# Nanobody replacements at the strand surface of a plant LRR protein

This site mixes greasy leucine, isoleucine and phenylalanine side chains with lysines, an arginine and acidic residues, mostly on strands. A binder has to cover the nonpolar surface without leaving the nearby charges stranded from both water and a partner.

The target is a disease resistance R13L4/SHOC-2-like leucine-rich repeat (LRR) domain-containing protein from Solanoideae, possibly one domain of it, and the binder is a nanobody. All structures and outcomes here are computed predictions, untested by experiment.

Target sequence: MTKLRSLTVSSESPLDQSIKMESLTKSTKNLEKLKLQVHMKKLPEWFGSLNCLHSLYRFKNFLTEDPFPILGKLPSLAILTLASSAYKNSIVNFPPGGFPKLKLLRILGMENWTTWMPIEKGSMPEIQFLLIADCPRLTSLPDGFNHLTSLDDLTFMDMSLVFAHKLQKRDKWKISHVKEGQIVKEKLNTPHVN

Starting nanobody: QVQLQESGGGLVQAGGSLRLSCAASGSRPSFWTVTWYRQAPGKQREWVATMEPVDRKSYASSVEGRFTLSRDNAKNTVYLQMNSLKPEDTAVYYCNLRIADTEYWGQGTQVTVSS

In silico complex, binder last:
Amino acid sequence: MTKLRSLTVSSESPLDQSIKMESLTKSTKNLEKLKLQVHMKKLPEWFGSLNCLHSLYRFKNFLTEDPFPILGKLPSLAILTLASSAYKNSIVNFPPGGFPKLKLLRILGMENWTTWMPIEKGSMPEIQFLLIADCPRLTSLPDGFNHLTSLDDLTFMDMSLVFAHKLQKRDKWKISHVKEGQIVKEKLNTPHVN
Amino acid sequence: QVQLQESGGGLVQAGGSLRLSCAASGSRPSFWTVTWYRQAPGKQREWVATMEPVDRKSYASSVEGRFTLSRDNAKNTVYLQMNSLKPEDTAVYYCNLRIADTEYWGQGTQVTVSS
């Protein structure tokens, strides 16, 4: 369907579907919204050709290979959501000059994420809204977070006490550029050992 | 943890206007897809309008041109401005916030349009 603008792909299969996703349609050239709930180790290379894609919702994908080089080159991507184990690696690296039109980034439930690589000036130049929630192993903001000068709203929910303490102390200057008041909701007095 | 409160409903004569509000606590509506639905007595719930993050908007054909979505980020509130109201617009209006497989609903606000 050459007029397809929105697509949802869901599978409850626990098996890696990367090969099937690679064969999934070239008819998706005009997609503007894509919602994926499919187990896959890596993004198909054809994702880099989704030049009209505005919104990408990814959850329960269990990616182990880095998706950010492919996603960061998308010329129209404005909304990116990574939720419920969409990415299983411990390192998040937003490529230099990447995500030229990204305005909203939501990261929820990245349970293995420990390392946020430095953000270079010029990365995510139009980012306005950032939500990070339930990422229990992340302990600090990266160097270069202050380069995100277009950021209006920044929300952290259900983060570790270590993260909250560092945000109030060593990382506080990294968010001084944010225009709207910030809400940090931590799980105080909740001894979850998971 | 997110809670929604709709308000602004009431009784209005045909041709009149109302502004519905959907106020959120526990999260900001700008992070969510916000959708208004309505349900008249004895009928199935129907879609009215959707505001995507970053202000993309869409409307049901029955309300397009008469209803307008807007947002006030400082008040964590999304508005549905309803103009040129008709008796067939009478319903309980519900606000829904959604990200991925997570959603929250308000309790609804009654709109009654008399002829």

Numbering is sequential along each chain, with no antibody scheme applied. Every replacement is made in the nanobody's running best, which begins as the starting design.

## Mutant 1

With arginine 28 to lysine and isoleucine 99 to glutamine both present, the nanobody's hold is predicted to loosen. In CDR1, Arg28 forms salt bridges with the target's Asp153 and Glu180, while Ile99 in CDR3 rests against target Arg106 and Leu108. The mutant has no reliable pose, and neither replacement can be blamed alone. Both are dropped.

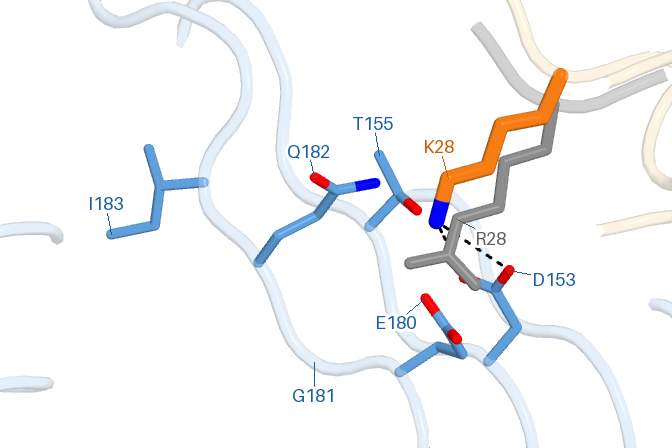
Arginine 28 to lysine near target Asp153 and Glu180, with the old side chain gray, the new one orange and target residues blue. Only one of the repeated predictions is pictured each time, with dashes for its possible hydrogen bonds; the description keeps to bonds found in a majority of the models.

## Mutant 2

The tryptophan 32 to lysine variant shows essentially unchanged predicted binding. Trp32, in CDR1, only grazes target Arg106, whereas lysine lies against target Phe129 and pairs with Asp153. The pose shifts, bringing binder Ile99 and Thr102 onto target Met157, but Arg28 loses its salt bridges and binder Phe31 its backbone hydrogen bond to Arg106. Gains and losses seem to cancel, and Trp32 stays.

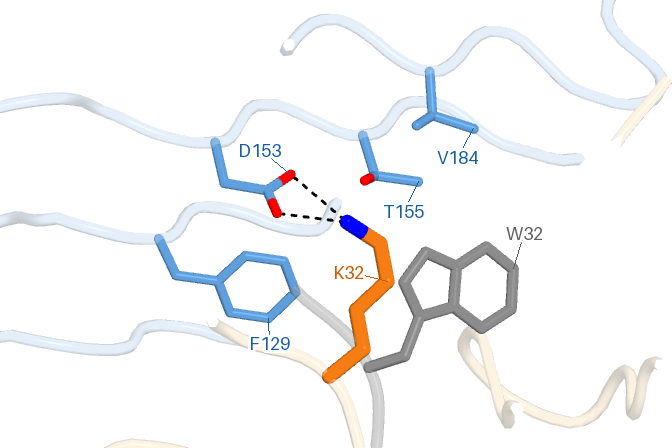
Tryptophan 32 to lysine near target Phe129 and Asp153, with the old binder laid onto the new pose.

## Mutant 3

When phenylalanine 31 to alanine and alanine 100 to proline are introduced together, predicted binding declines. The Phe31 ring in CDR1 sits among target Leu104, Phe129, Leu130, Leu131, Asp153 and Thr155, and Ala100 in CDR3 touches target Phe59. No dependable pose emerges. Removing the ring and constraining CDR3 are both plausible causes, and the pair is discarded.

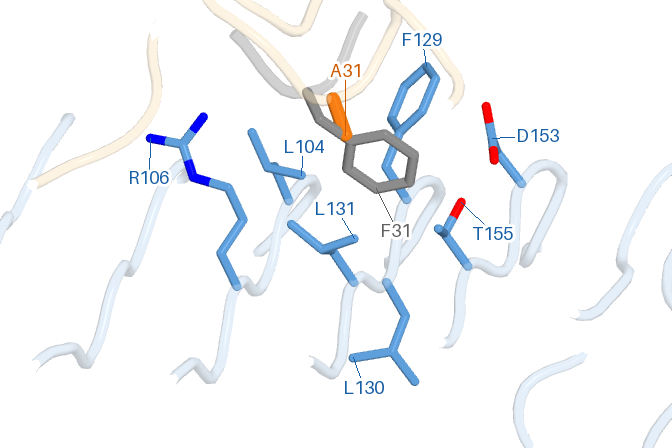
Phenylalanine 31 to alanine, with target Leu104, Phe129 and Leu131.

## Mutant 4

With arginine 28 to tyrosine, the hold on the target is expected to weaken. The pose is too uncertain to assign new contacts. Tyrosine offers no positive charge to target Asp153 and Glu180, and its rigid ring may fit poorly where a flexible chain lay. Arg28 stays.

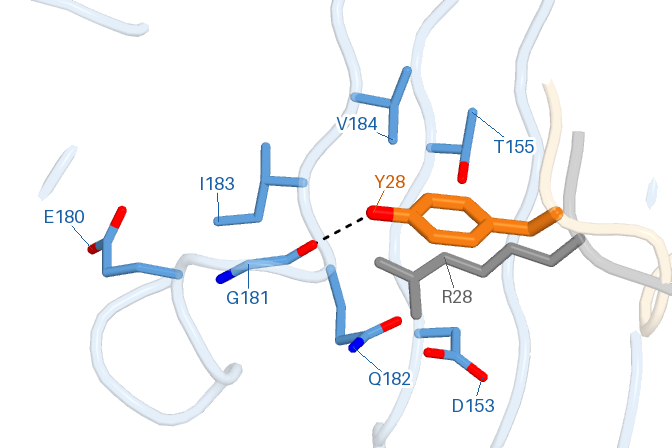
Arginine 28 to tyrosine near target Asp153 and Glu180.

## Mutant 5

The valine 54 to leucine variant shows better predicted binding. This CDR2 valine contacts target Ile79 and Leu104. Leucine keeps Ile79 and reaches Ala78, Lys103 and Phe129, though Leu104 is no longer a steady contact in this model. The longer aliphatic chain probably fills this largely nonpolar patch more completely. The mutant becomes the running best.

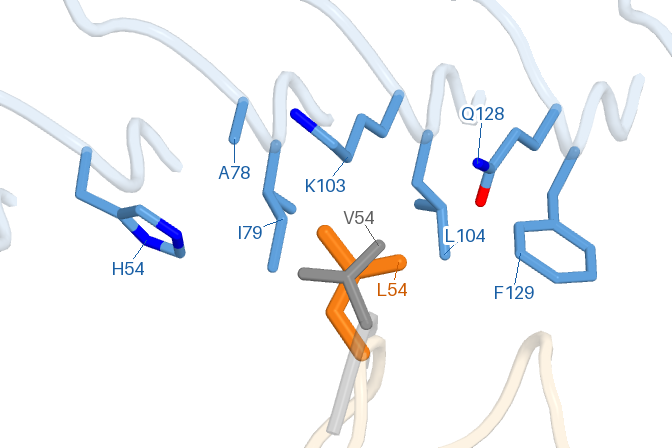
Valine 54 to leucine among target Ala78, Ile79, Lys103 and Phe129.

## Mutant 6

When aspartate 101 to glutamate enters the running best, predicted binding holds steady. In the current model, this CDR3 aspartate merely brushes target Lys60 and Ser84. Glutamate forms a salt bridge with Lys60, hydrogen bonds to Gln37 and leans on Phe59. These polar contacts may only repay the cost of shedding water, and the replacement is not kept.

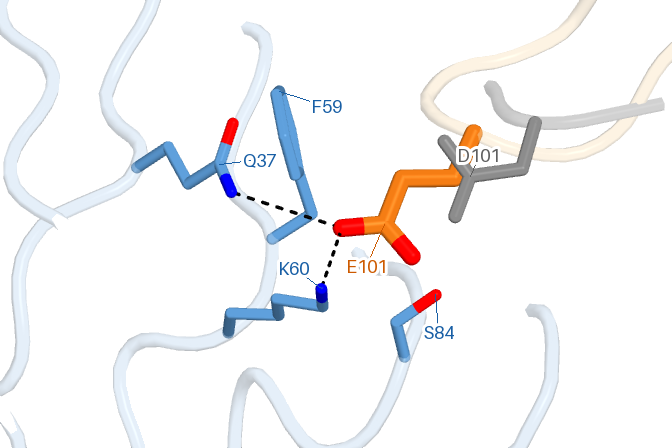
Aspartate 101 to glutamate near target Gln37, Phe59 and Lys60.

## Mutant 7

With phenylalanine 31 to arginine, the nanobody's grip is predicted to loosen sharply. The ring's packing against target Phe129, Leu130 and Leu131 gives way to an unresolved pose. A charged guanidinium group likely suits this greasy spot poorly, even with target Asp153 nearby. Phe31 stays.

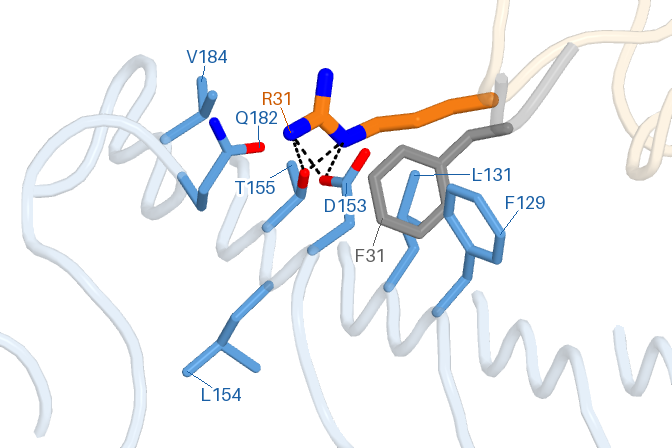
Phenylalanine 31 to arginine, with target Phe129, Leu131 and Asp153.

## Mutant 8

The serine 30 to valine variant shows stronger computed binding. Both side chains lie against target Phe129 from CDR1, but valine presents methyl groups in place of a hydroxyl, probably a better match for the aromatic ring. The gain comes even though binder Arg28 loses its salt bridge to target Glu180. Val30 joins Leu54 in the running best.

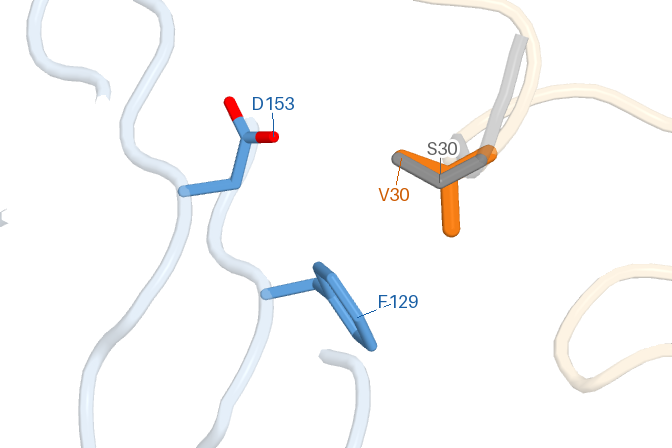
Serine 30 to valine beside target Phe129 and Asp153.

## Mutant 9

When aspartate 101 to glutamate is introduced into this newer running best, predicted binding stays level. Here either acid pairs with target Lys60, so the extra length seems to add little. Binder Arg28 regains target Glu180 and binder Trp32 touches target Met157, with no net benefit. Asp101 stays.

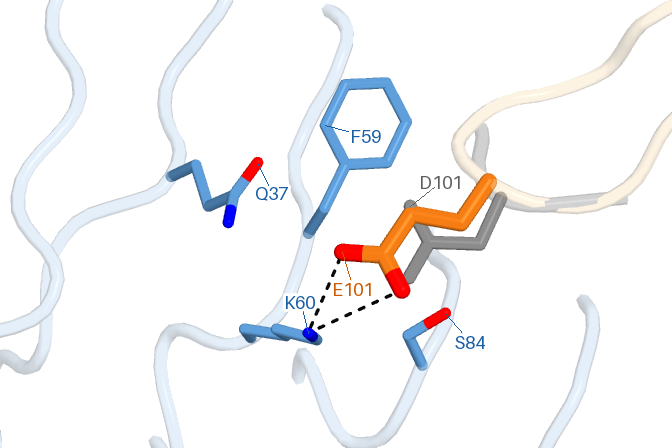
Aspartate 101 to glutamate near target Lys60 and Phe59.

## Mutant 10

With glutamate 52 to glutamine and proline 53 to glycine, the predicted hold loosens greatly. In CDR2, Glu52 forms a salt bridge with target Lys33 and Pro53 rests on target Leu104. Neutral glutamine only skims Lys33 and Tyr57, and glycine hardly reaches Ile79 and Leu104. Binder Arg28 gains a hydrogen bond to the backbone of target Gly181. Lost charge, lost packing and a floppier loop could each contribute to the decline. Neither replacement is kept.

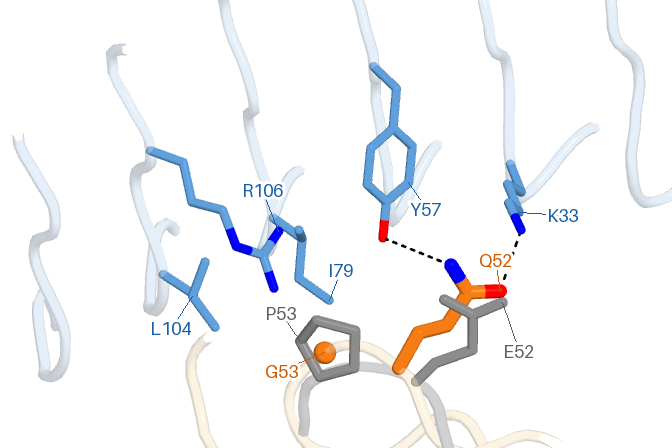
Glutamate 52 to glutamine and proline 53 to glycine, with target Lys33, Ile79 and Leu104.

## Mutant 11

The phenylalanine 31 to aspartate variant shows far poorer predicted binding, and its pose cannot be placed with confidence. Aspartate is too short and polar to replace the ring against target Phe129 and Leu131, and it would probably be repelled by target Asp153. Phe31 remains.

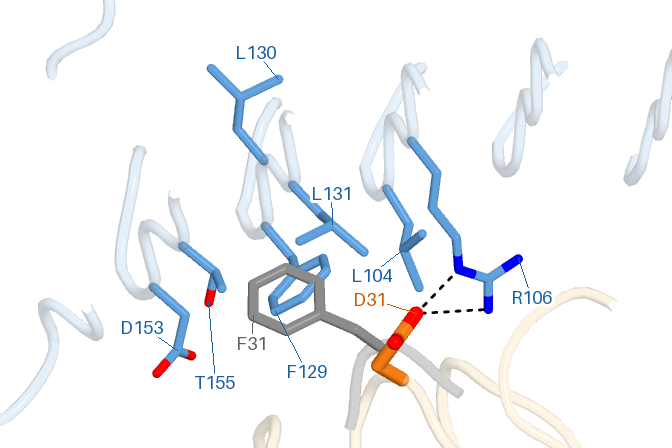
Phenylalanine 31 to aspartate, with target Phe129, Leu131 and Asp153.

## Mutant 12

When serine 27 to glutamate is introduced, computed binding declines. The CDR1 serine scarcely meets target Met157, while glutamate lies against it. Binder Arg28 recovers its bridge to target Glu180, but binder Ala100 leaves target Phe59. That loss, or a carboxylate without a positive partner, may explain the decline. Ser27 stays.

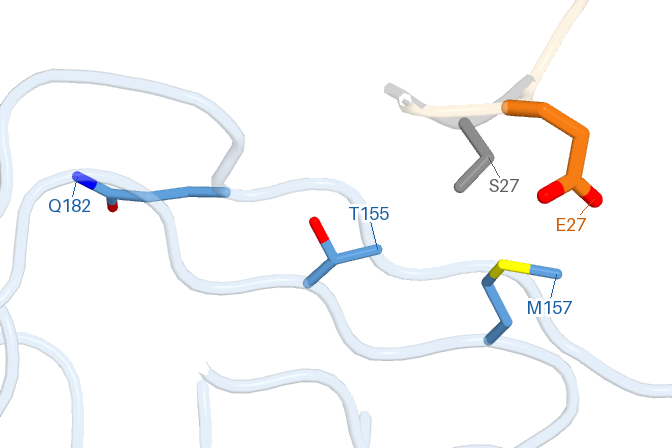
Serine 27 to glutamate near target Thr155, Met157 and Gln182.

## Mutant 13

With phenylalanine 31 to lysine, the hold is expected to slacken. Lysine keeps the backbone hydrogen bond to target Arg106, runs along Leu104, Phe129 and Leu131, and adds a salt bridge to Asp153 and a hydrogen bond to Thr155. Contact with Leu130 is lost. Even well-partnered charge apparently cannot replace a broad nonpolar ring, consistent with the other replacements here. Phe31 is retained.

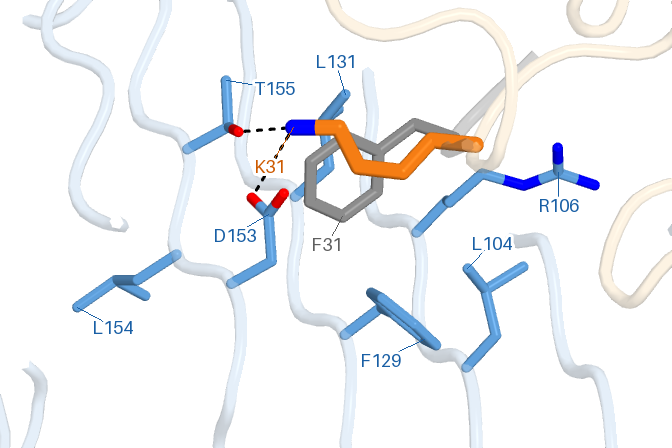
Phenylalanine 31 to lysine among target Phe129, Leu131, Asp153 and Thr155.

## Mutant 14

The valine 30 to tyrosine variant shows weaker predicted binding. Tyrosine still lies on target Phe129 and adds packing and a hydrogen bond with Asp153. Binder Arg28 also regains target Glu180, and binder Phe31 touches target Leu104. These gains do not explain the decline, though both serine and tyrosine trailing valine suggests a preference for a compact nonpolar group. Val30 stays.

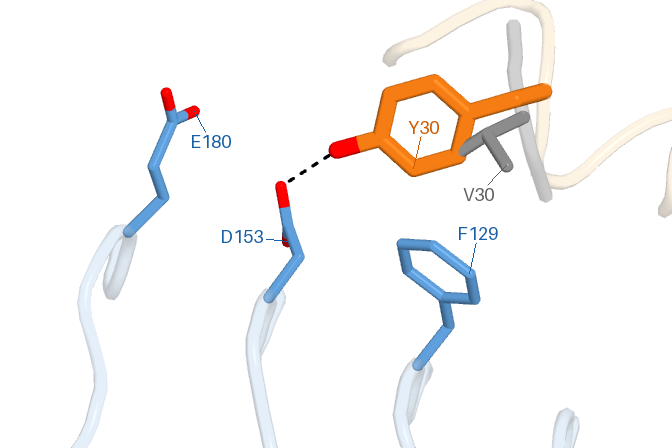
Valine 30 to tyrosine near target Phe129, Asp153 and Glu180.

## Mutant 15

When proline 29 to valine and alanine 100 to leucine are introduced together, predicted binding improves. Position 29, in CDR1, makes no lasting contact before or after. Leu100 keeps alanine's contact with target Phe59 and extends to Tyr57. The pose shifts: binder Val30 meets target Asp153, while binder Arg56 loses its hydrogen bond to target His54 and binder Asp101 its bridge to target Lys60. Added nonpolar packing or an altered CDR1 backbone could be responsible. Both replacements are carried forward.

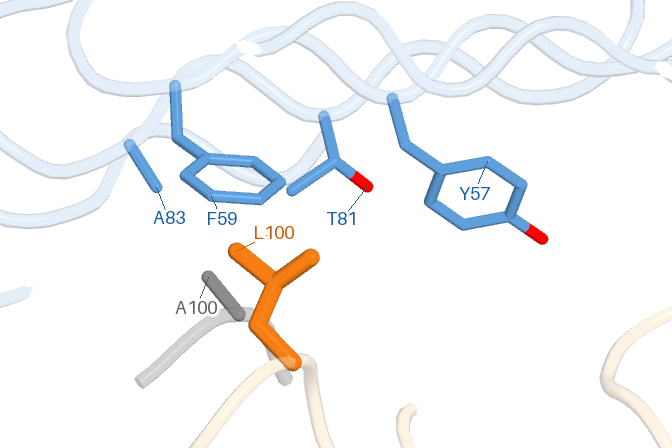
Alanine 100 to leucine near target Tyr57, Phe59 and Ala83.

## Mutant 16

With glutamate 103 to aspartate, the nanobody's hold is predicted to tighten. Neither acid at this CDR3 position steadily touches the target, so the effect is presumably indirect. Binder Arg28, Phe31 and Trp32 gain contact with target Thr155, Leu104 and Arg106, respectively, while binder Ile99 leaves Arg106. Why the shorter side chain does this is unclear. Asp103 enters the running best.

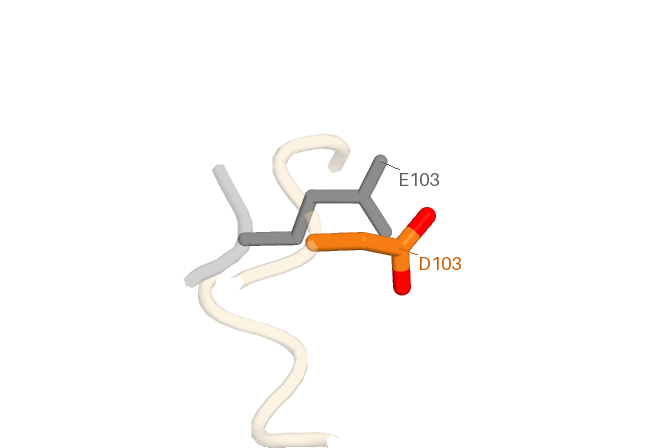
Glutamate 103 to aspartate, with no target residue close enough to be drawn.

## Mutant 17

The leucine 54 to phenylalanine variant shows much poorer predicted binding. Leucine now nestles among target Ala78, Ile79, Lys103, Leu104 and Phe129, and the ring retains all but Ala78. That small difference hardly accounts for so large a drop. Together with the valine result, it suggests a patch selective for size and shape. Leu54 stays.

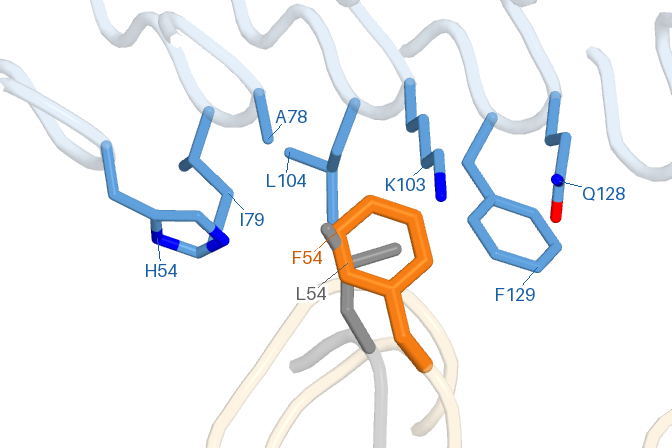
Leucine 54 to phenylalanine among target Ala78, Ile79, Lys103, Leu104 and Phe129.

## Mutant 18

When glycine 26 to tryptophan is introduced, modelled binding is about the same. This CDR1 glycine only grazes target Met157 and Val184, whereas tryptophan spreads over Met157, Glu186 and Leu188. The added surface may be too peripheral to help, or offset by the loss of glycine's backbone freedom. Gly26 stays.

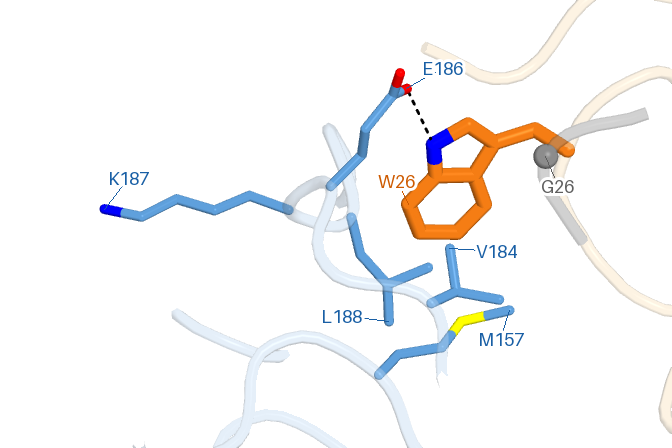
Glycine 26 to tryptophan near target Met157, Glu186 and Leu188.

## The overall best design

Mutant 16 is the overall best, with a confidently modelled interface and far better predicted binding than the start. It carries proline 29 to valine, serine 30 to valine, valine 54 to leucine, alanine 100 to leucine and glutamate 103 to aspartate.

Final nanobody: QVQLQESGGGLVQAGGSLRLSCAASGSRVVFWTVTWYRQAPGKQREWVATMEPLDRKSYASSVEGRFTLSRDNAKNTVYLQMNSLKPEDTAVYYCNLRILDTDYWGQGTQVTVSS

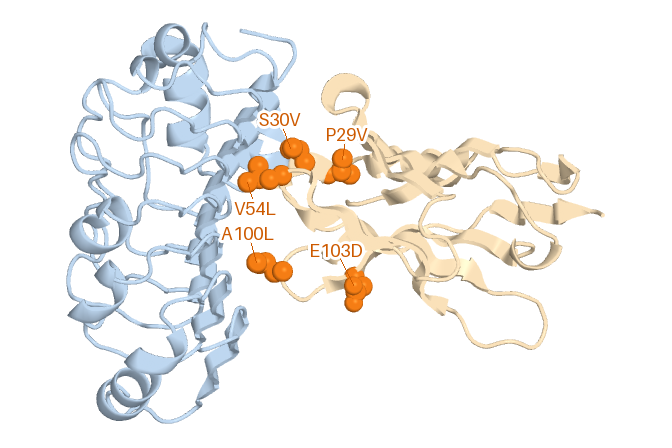
The whole final complex, with the target pale blue, the binder pale orange and side chains that differ from the start as orange spheres.

## What this target wants from a binder

The predictions favor well-fitted nonpolar side chains around target Leu104, Phe129 and Leu131. Binder position 31 does best as phenylalanine, with its backbone hydrogen bonded to target Arg106. Position 30 favors compact valine against target Phe129, and position 54 favors leucine over valine or phenylalanine near target Ile79. Binder Trp32 lies on target Arg106, Leu108 and Leu131 in the final model, although lysine was tolerated earlier.

Around this core, the predictions favor keeping binder Arg28 opposite target Asp153, and binder Glu52 and Pro53 together, with the glutamate facing target Lys33. Binder Arg56 hydrogen bonds to target His54 in the final model but is never varied. Binder Leu100, which ends up against target Ala83, is supported only in combination with Val29, and the predicted benefit of binder Asp103 appears indirect.

The models argue against charge at binder position 31, tyrosine at 28 or 30, phenylalanine at 54 and glutamate at 27. Extra contacts at 26 or 101 bring no predicted gain, and the salt bridge to target Glu180 appears dispensable.